# Designing a minibinder against a Flavobacterium DUF5071 domain-containing protein

This site on the DUF5071 domain-containing protein from Flavobacterium mixes acidic side chains with exposed aromatic and aliphatic ones. A binder has to cover nonpolar surface while offering partners to polar groups that would otherwise be solvated by water.

Target sequence: MRNELQNIFDLIPKEKGDYKRAKNLKNYNVAELKPIIPNLLEWIQDMNWPISGIVAEYLVDNFIEIENEIYPILITVDHIWKWNVINIFKDLIVDEKNIEIIKRIAKNPTEMEKSEELDLLCKEVVEKRKW

Starting minibinder, 91 residues: GRPITESVLQRKIPFHFQEYFKEVKKERGLGEDFEPADFLKGFSEEELDELYKEVFQEFYEENKEEVEDFSKEEIKEEVKEYIQNFVEAVQ

This is the structural model for those sequences.
Amino acid sequence: MRNELQNIFDLIPKEKGDYKRAKNLKNYNVAELKPIIPNLLEWIQDMNWPISGIVAEYLVDNFIEIENEIYPILITVDHIWKWNVINIFKDLIVDEKNIEIIKRIAKNPTEMEKSEELDLLCKEVVEKRKW
Amino acid sequence: GRPITESVLQRKIPFHFQEYFKEVKKERGLGEDFEPADFLKGFSEEELDELYKEVFQEFYEENKEEVEDFSKEEIKEEVKEYIQNFVEAVQ
Repeated sequence: MRNELQNIFDLIPKEKGDYKRAKNLKNYNVAELKPIIPNLLEWIQDMNWPISGIVAEYLVDNFIEIENEIYPILITVDHIWKWNVINIFKDLIVDEKNIEIIKRIAKNPTEMEKSEELDLLCKEVVEKRKW
Repeated sequence: GRPITESVLQRKIPFHFQEYFKEVKKERGLGEDFEPADFLKGFSEEELDELYKEVFQEFYEENKEEVEDFSKEEIKEEVKEYIQNFVEAVQ
């Protein structure tokens, strides 16, 4: 039997070009990776990082099982991270708490949310999803 | 729409390139596990310059109204900087 908790933390990409770890994620059931999903979401803070697209694809493919992990991001002040998360998962989000945050940003954005164009993204999402 | 800021320009380019690369994989019969860094491995400077132009042209045409406050040179440089992240990753 393998030591799953110790082994799964070794699966987190170590640097922006860690293609081997990023590509290896797909070989694991998302239930096994549950403790490290927050760490994987950190890799989409900046989509300019080479592995961010690979990590994003894994999260998209498994979104039903990990949607609960985006709520803490949607309530932070890191508006660029929020923008990326909303844009990546816009067609998949179904949790009412997340929907309400997106609707609030579309209708009553803060000045900082406007400066990062979260209001425009959220309006587009609300319209497309018919929320 | 409202013209985008530089921050949003920088955020849109990665998503555009992801879609661009999906089409390249289809056209060239590359496997789904093939990544941009694998694709770019061994590109000459001339091949890279052609790629930058092609990605830029497609991005510009799709986003023309939103990027009106930026010069074409500024947008080309942002596209180049993004793609070079992958070139550096294969070094």

Every structure here is predicted, and every binding outcome is computed rather than measured. Mutations are made in the binder, and each design is built on and compared with the best design so far.

## 1. I4V/F15S

Binder Ile4 grazes target Glu117, while Phe15, in helix 1, rests against target Met47, Trp83, Asn87 and Ile88. The design ranks far lower. No reliable complex is predicted, plausibly because serine cannot cover that largely nonpolar patch, although the mutations are not tested separately.

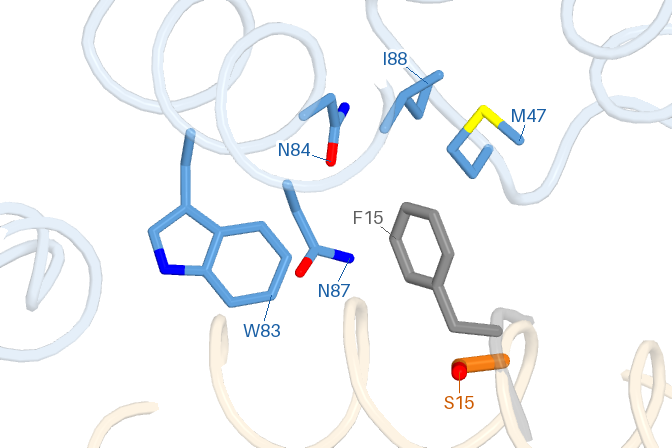
F15S overlaid on the earlier pose near Met47, Trp83 and Ile88, with the old side chain gray, the new one orange and target residues blue. Each close-up shows one of several predicted models, with close polar atoms joined by dashes; some don't hold up in repeat predictions, and the text doesn't count them.

## 2. R11Y/P14A

Binder Arg11 lies across target Ile80 and Trp83, forming a salt bridge and a backbone hydrogen bond with Glu116. Binder Pro14 touches target Met47 and Asn48. The predicted effect is strongly negative, and the binder's placement becomes uncertain. Losing arginine's charge is a likely contributor.

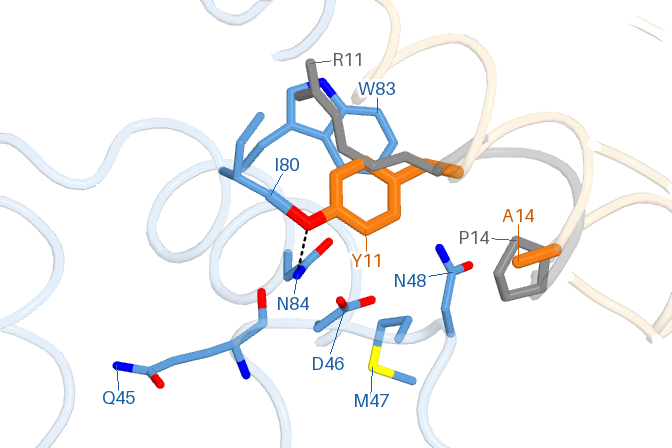
R11Y/P14A near target Met47, Asn48, Ile80 and Trp83.

## 3. R2K/E35N

In the binder's loops, Arg2 pairs with target Asp119 and touches Leu120, and Glu35 meets target Lys23 and Ile54. This design is predicted to bind more weakly. Lys2 finds no lasting partner, Asn35 makes only faint contact, and binder Ser7 loses its hydrogen bond to target Glu116. Both replacements may be too short, and a new contact between binder Phe86 and target Tyr19 does not compensate.

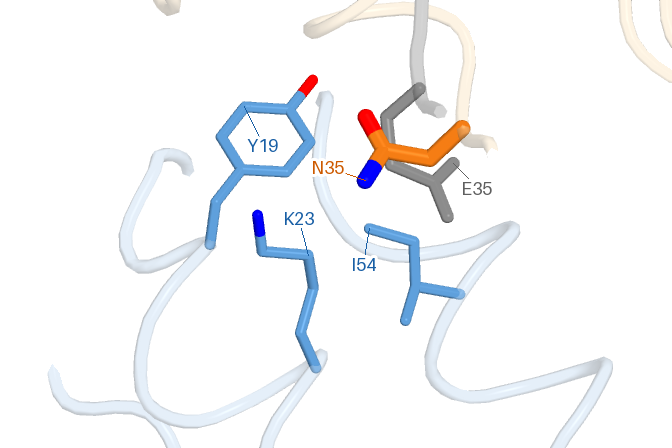
E35N beside target Tyr19, Lys23 and Ile54.

## 4. R11F/A37S

These mutations replace Arg11, the partner of target Ile80, Trp83 and Glu116, and Ala37, which sits in helix 2 against target Tyr19. The design underperforms badly in silico, with no dependable binding pose. Phenylalanine cannot reproduce arginine's polar bonds, though the serine may also contribute.

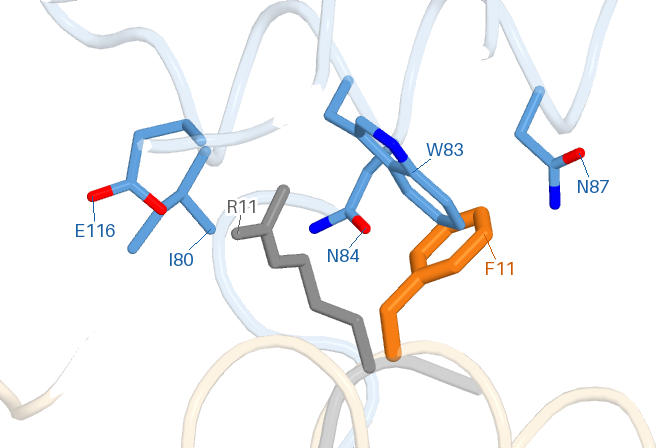
R11F overlaid on the earlier pose near target Ile80, Trp83 and Glu116.

## 5. N85D/A89N

In binder helix 4, Asn85 hydrogen-bonds to the backbone of target Asn48, and Ala89 touches target Pro50. The result is a poorer predicted binder. Asp85 disengages, while Asn89 and now binder Val90 contact Pro50. Aspartate's lack of a side-chain hydrogen-bond donor is one possible cause.

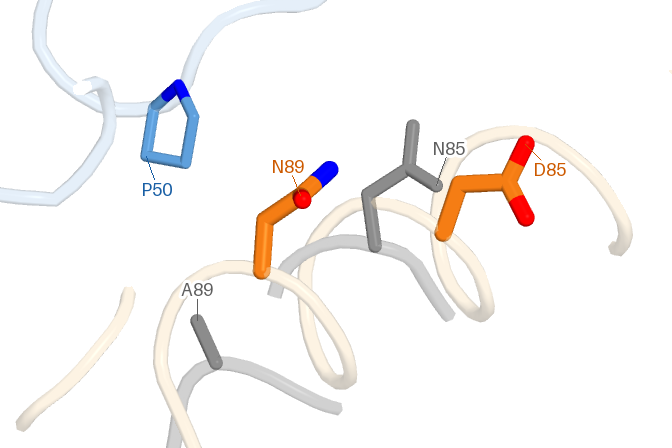
N85D/A89N near target Pro50, with the old binder laid onto the new pose.

## 6. P14G

Pro14, in binder helix 1, sits against target Met47 and Asn48. With glycine there, the design is predicted to bind more tightly, and P14G is carried forward.

Gly14 only brushes Asn48, but its neighbours rearrange. Binder Arg11 trades its contact with target Ile80 for a salt bridge to Glu117, and binder Thr5 and Ser7 reach target Ser115 and Ile80, respectively. Binder Phe15 leaves target Met47 and Ile88. Removing the rigid ring may let the helix settle toward the acidic patch.

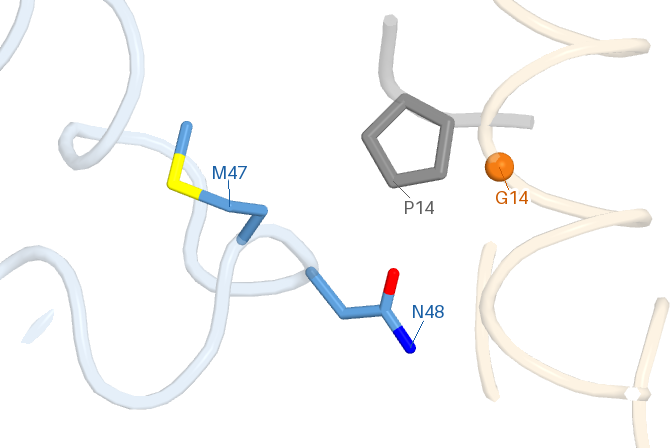
P14G beside target Met47 and Asn48.

## 7. I4N/A37L

Binder Ile4 skims target Glu117, and Ala37 abuts target Tyr19. The pair has a large negative predicted effect. Asn4 makes no stable contact, and Leu37 stays on Tyr19. Binder Glu35 leaves Tyr19 and nears the like-charged target Glu57. Binder Arg11 loses its salt bridge to Glu117, though binder Lys12 gains one. The bulkier leucine may shift the whole interface.

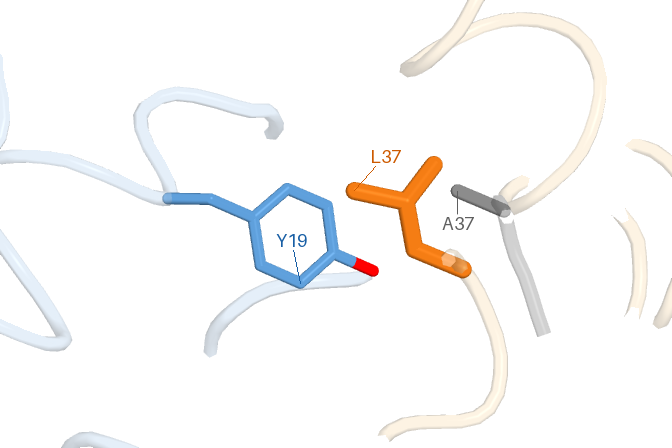
A37L next to target Tyr19.

## 8. V8A

Val8, in binder helix 1, nestles against target Glu116 and Glu117. The alanine design ranks lower. Ala8 only skims that stretch, despite new contacts to it from binder Ile4, Thr5 and Lys12. Valine's branched side chain probably fills space that a methyl group leaves open.

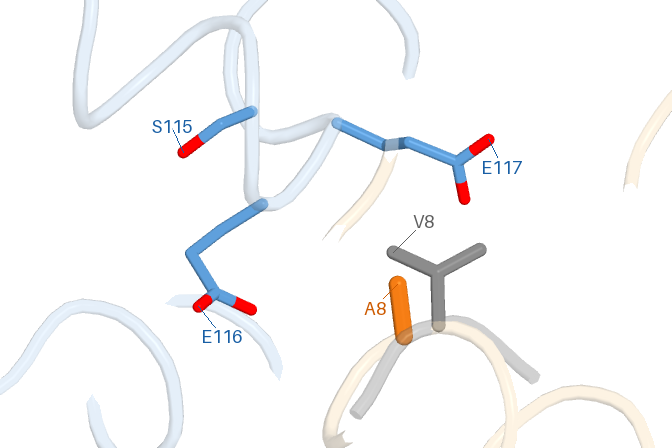
V8A near target Ser115, Glu116 and Glu117.

## 9. E68S

Glu68 lies in a binder loop with no persistent target contact. Predicted binding is essentially unchanged, and the mutation is not kept. Ser68 also stays clear of the target, which likely explains the indifference.

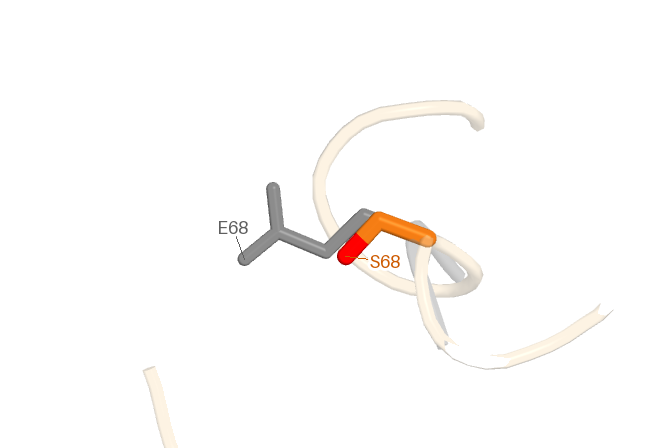
E68S, with no target residue close enough to draw.

## 10. V8A/E88I

Val8, which contacts target Glu116 and Glu117, changes together with Glu88, a helix 4 residue without a regular target partner. This is a much poorer predicted binder. Ala8 again loses close packing, and Ile88 does not engage. The drop exceeds that of V8A alone, suggesting an added cost from E88I that the contacts do not explain.

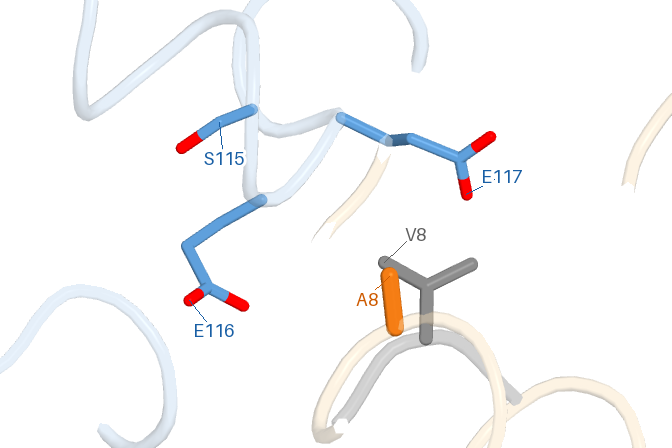
V8A in the double mutant, near target Ser115, Glu116 and Glu117.

## 11. Q10D/R11F

Binder Gln10 lightly touches target Asn48, while Arg11 engages target Trp83, the Glu116 backbone and the Glu117 carboxylate. The design is predicted to bind far more weakly, and no trustworthy pose emerges. Removing a positive charge and adding a negative one probably suits this acidic region poorly.

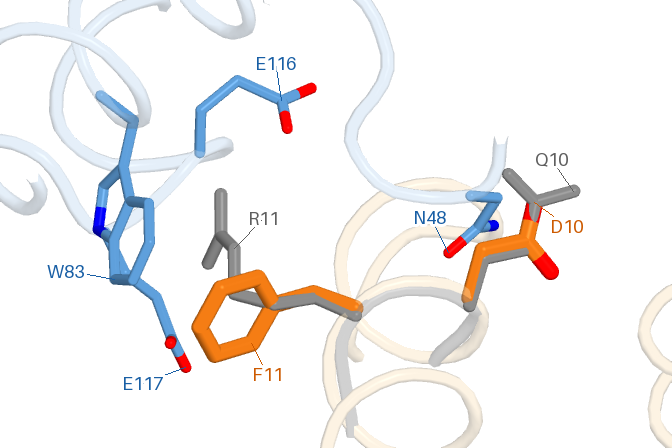
Q10D/R11F overlaid on the earlier pose near target Asn48, Trp83, Glu116 and Glu117.

## 12. R2E/T5S

In the binder's N-terminal loop, Arg2 contacts target Asp119 and Leu120, and Thr5 leans on target Ser115. The design underperforms in silico. Glu2 holds neither partner, while Ser5 hydrogen-bonds to target Glu116. As in design 3, the missing salt bridge to Asp119 is a plausible cause.

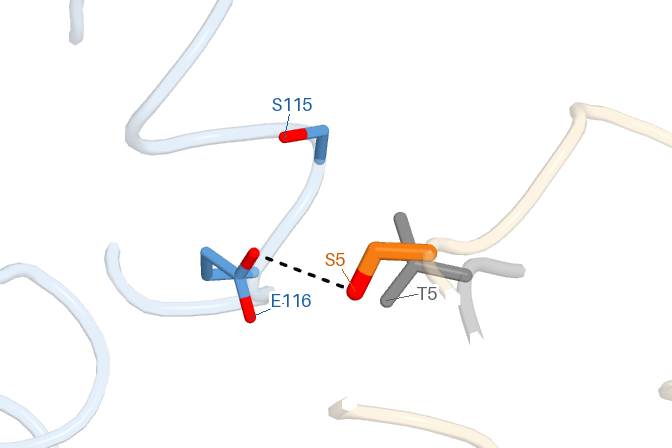
T5S beside target Ser115 and Glu116.

## 13. G31P/Y82I

Binder Gly31 occupies a loop off the interface, and Tyr82, in helix 4, touches target Asn48. The predicted effect is positive, making this the best design so far. Ile82 keeps the Asn48 contact and Pro31 adds none, so the contacts leave the gain unexplained. A stiffer loop or a neater fit at position 82 could be responsible.

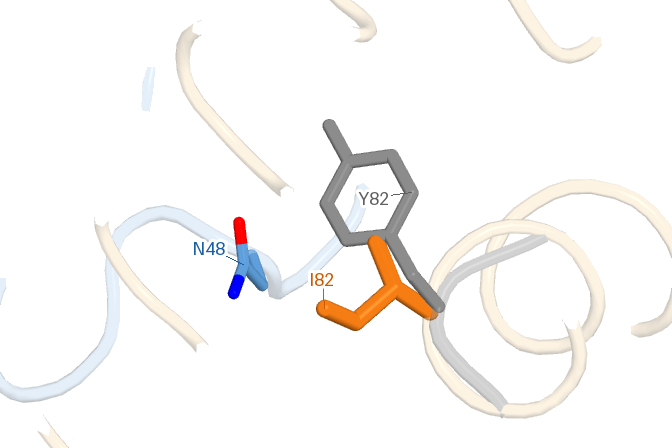
Y82I next to target Asn48.

## 14. R11I

Binder Arg11 changes alone, giving up a side chain that lies on target Trp83 and bonds to Glu116 and Glu117. The design ranks much lower. Ile11 covers target Ile80 and Trp83 but forms neither the hydrogen bond nor the salt bridge. Nonpolar contact alone appears insufficient here, consistent with the tyrosine and phenylalanine designs.

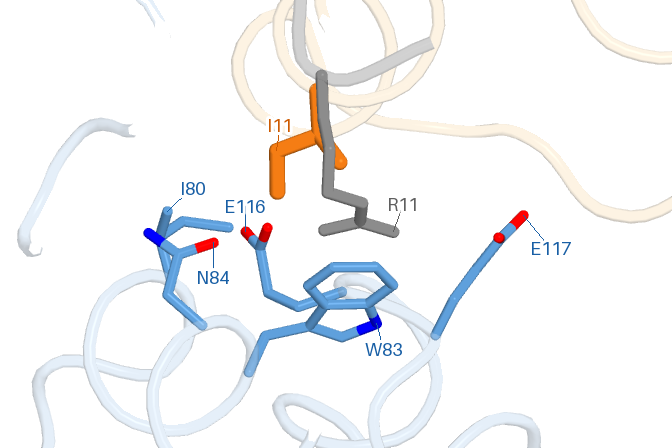
R11I among target Ile80, Trp83, Glu116 and Glu117.

## 15. N85M/F86H

Binder Asn85 hydrogen-bonds to the target's Asn48 backbone, and both it and Phe86 touch target Pro50. The design outperforms the best design so far in silico, and both mutations are kept. Met85 gives up the hydrogen bond but spreads over target Asn48, Trp49 and Pro50, while His86 stays on Pro50. Methionine's long, flexible side chain may repay the lost bond with nonpolar contact, as aspartate could not, although His86 may share the credit.

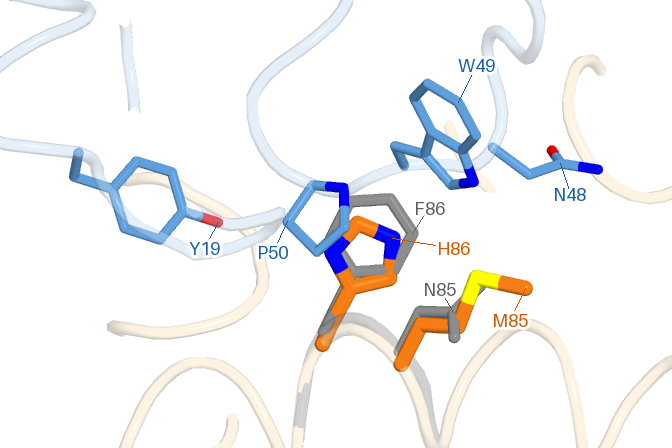
N85M/F86H near target Tyr19, Asn48, Trp49 and Pro50.

## 16. K12Q

Lys12, in binder helix 1, makes marginal contact with target Glu117. The design ranks about the same and is not adopted. Gln12 is equally peripheral, suggesting that this charge contributes little.

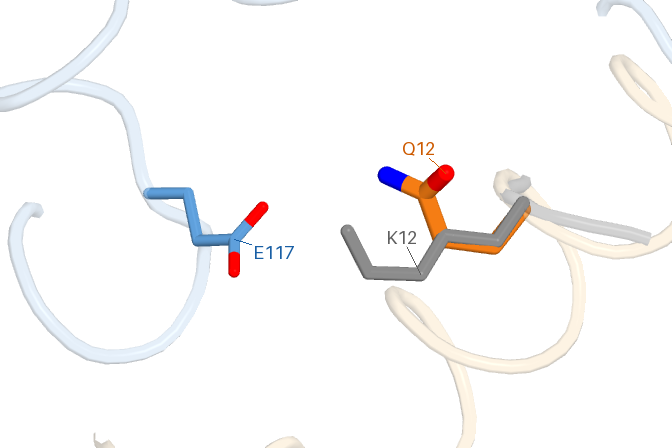
K12Q near target Glu117.

## 17. D38E/E62K

Neither Asp38 in binder helix 2 nor Glu62 in helix 3 has a consistent target partner at this stage. The predicted effect is neutral, and neither mutation is retained. Both replacements remain off the interface, presumably why even a charge reversal is tolerated.

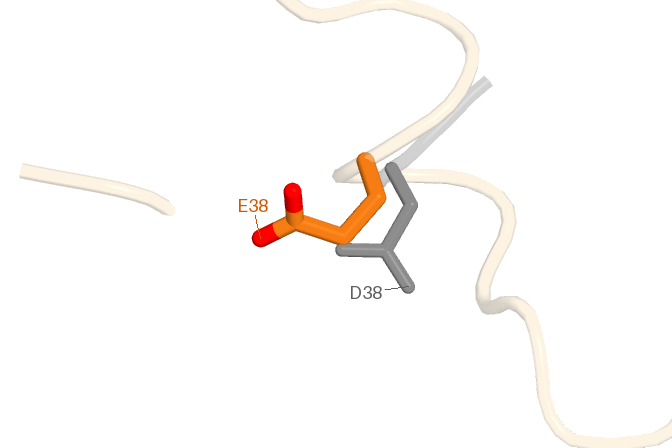
D38E, with no target residue near enough to show.

## 18. Q10K

Binder Gln10 now hydrogen-bonds through its backbone to target Asn48. The lysine design is a comparable predicted binder and is not carried forward. Lys10 preserves the bond, as expected for an interaction made by the main chain.

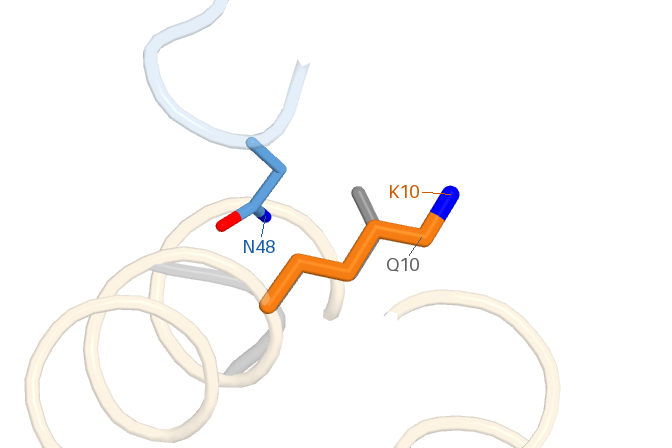
Q10K beside target Asn48.

## The best design overall

Design 15, carrying P14G/G31P/Y82I/N85M/F86H, is the best overall. It ranks far higher than the starting design, and its interface is predicted with confidence.

Final sequence: GRPITESVLQRKIGFHFQEYFKEVKKERGLPEDFEPADFLKGFSEEELDELYKEVFQEFYEENKEEVEDFSKEEIKEEVKEIIQMHVEAVQ

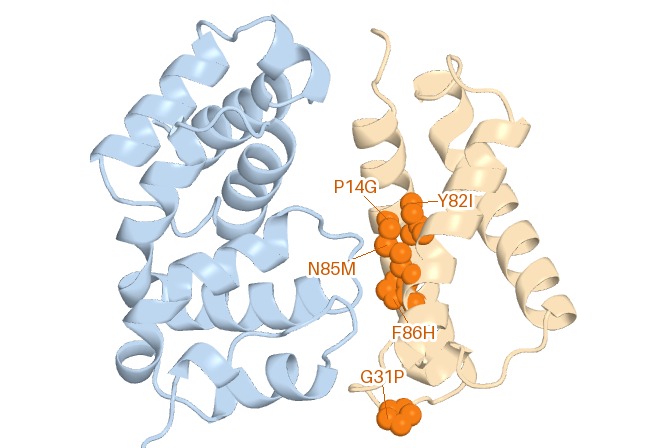
The final complex, with the target pale blue, the binder pale orange and side chains that differ from the start as orange spheres.

## What this target wants from a binder

The predictions favor arginine at binder position 11, where one side chain covers target Trp83, hydrogen-bonds to the Glu116 backbone and pairs with Glu117. Nearby, they prefer valine to alanine at position 8 and glycine to proline at 14. Paired mutations give more tentative support to binder Arg2 against target Asp119, Phe15 against Trp83, and Glu35 and a small Ala37 against Tyr19.

Around target Asn48, Trp49 and Pro50, the favored binder surface combines Ile82, Met85, His86 and Ala89, with Pro31 outside the interface, though none is tested alone. The substitutions tried at 12, 38, 62 and 68, and lysine at 10, make little predicted difference. The predictions argue against aromatic or aliphatic replacements for Arg11, shrinking Val8 and, less certainly, acids at 2 or 85 and extra bulk at 37.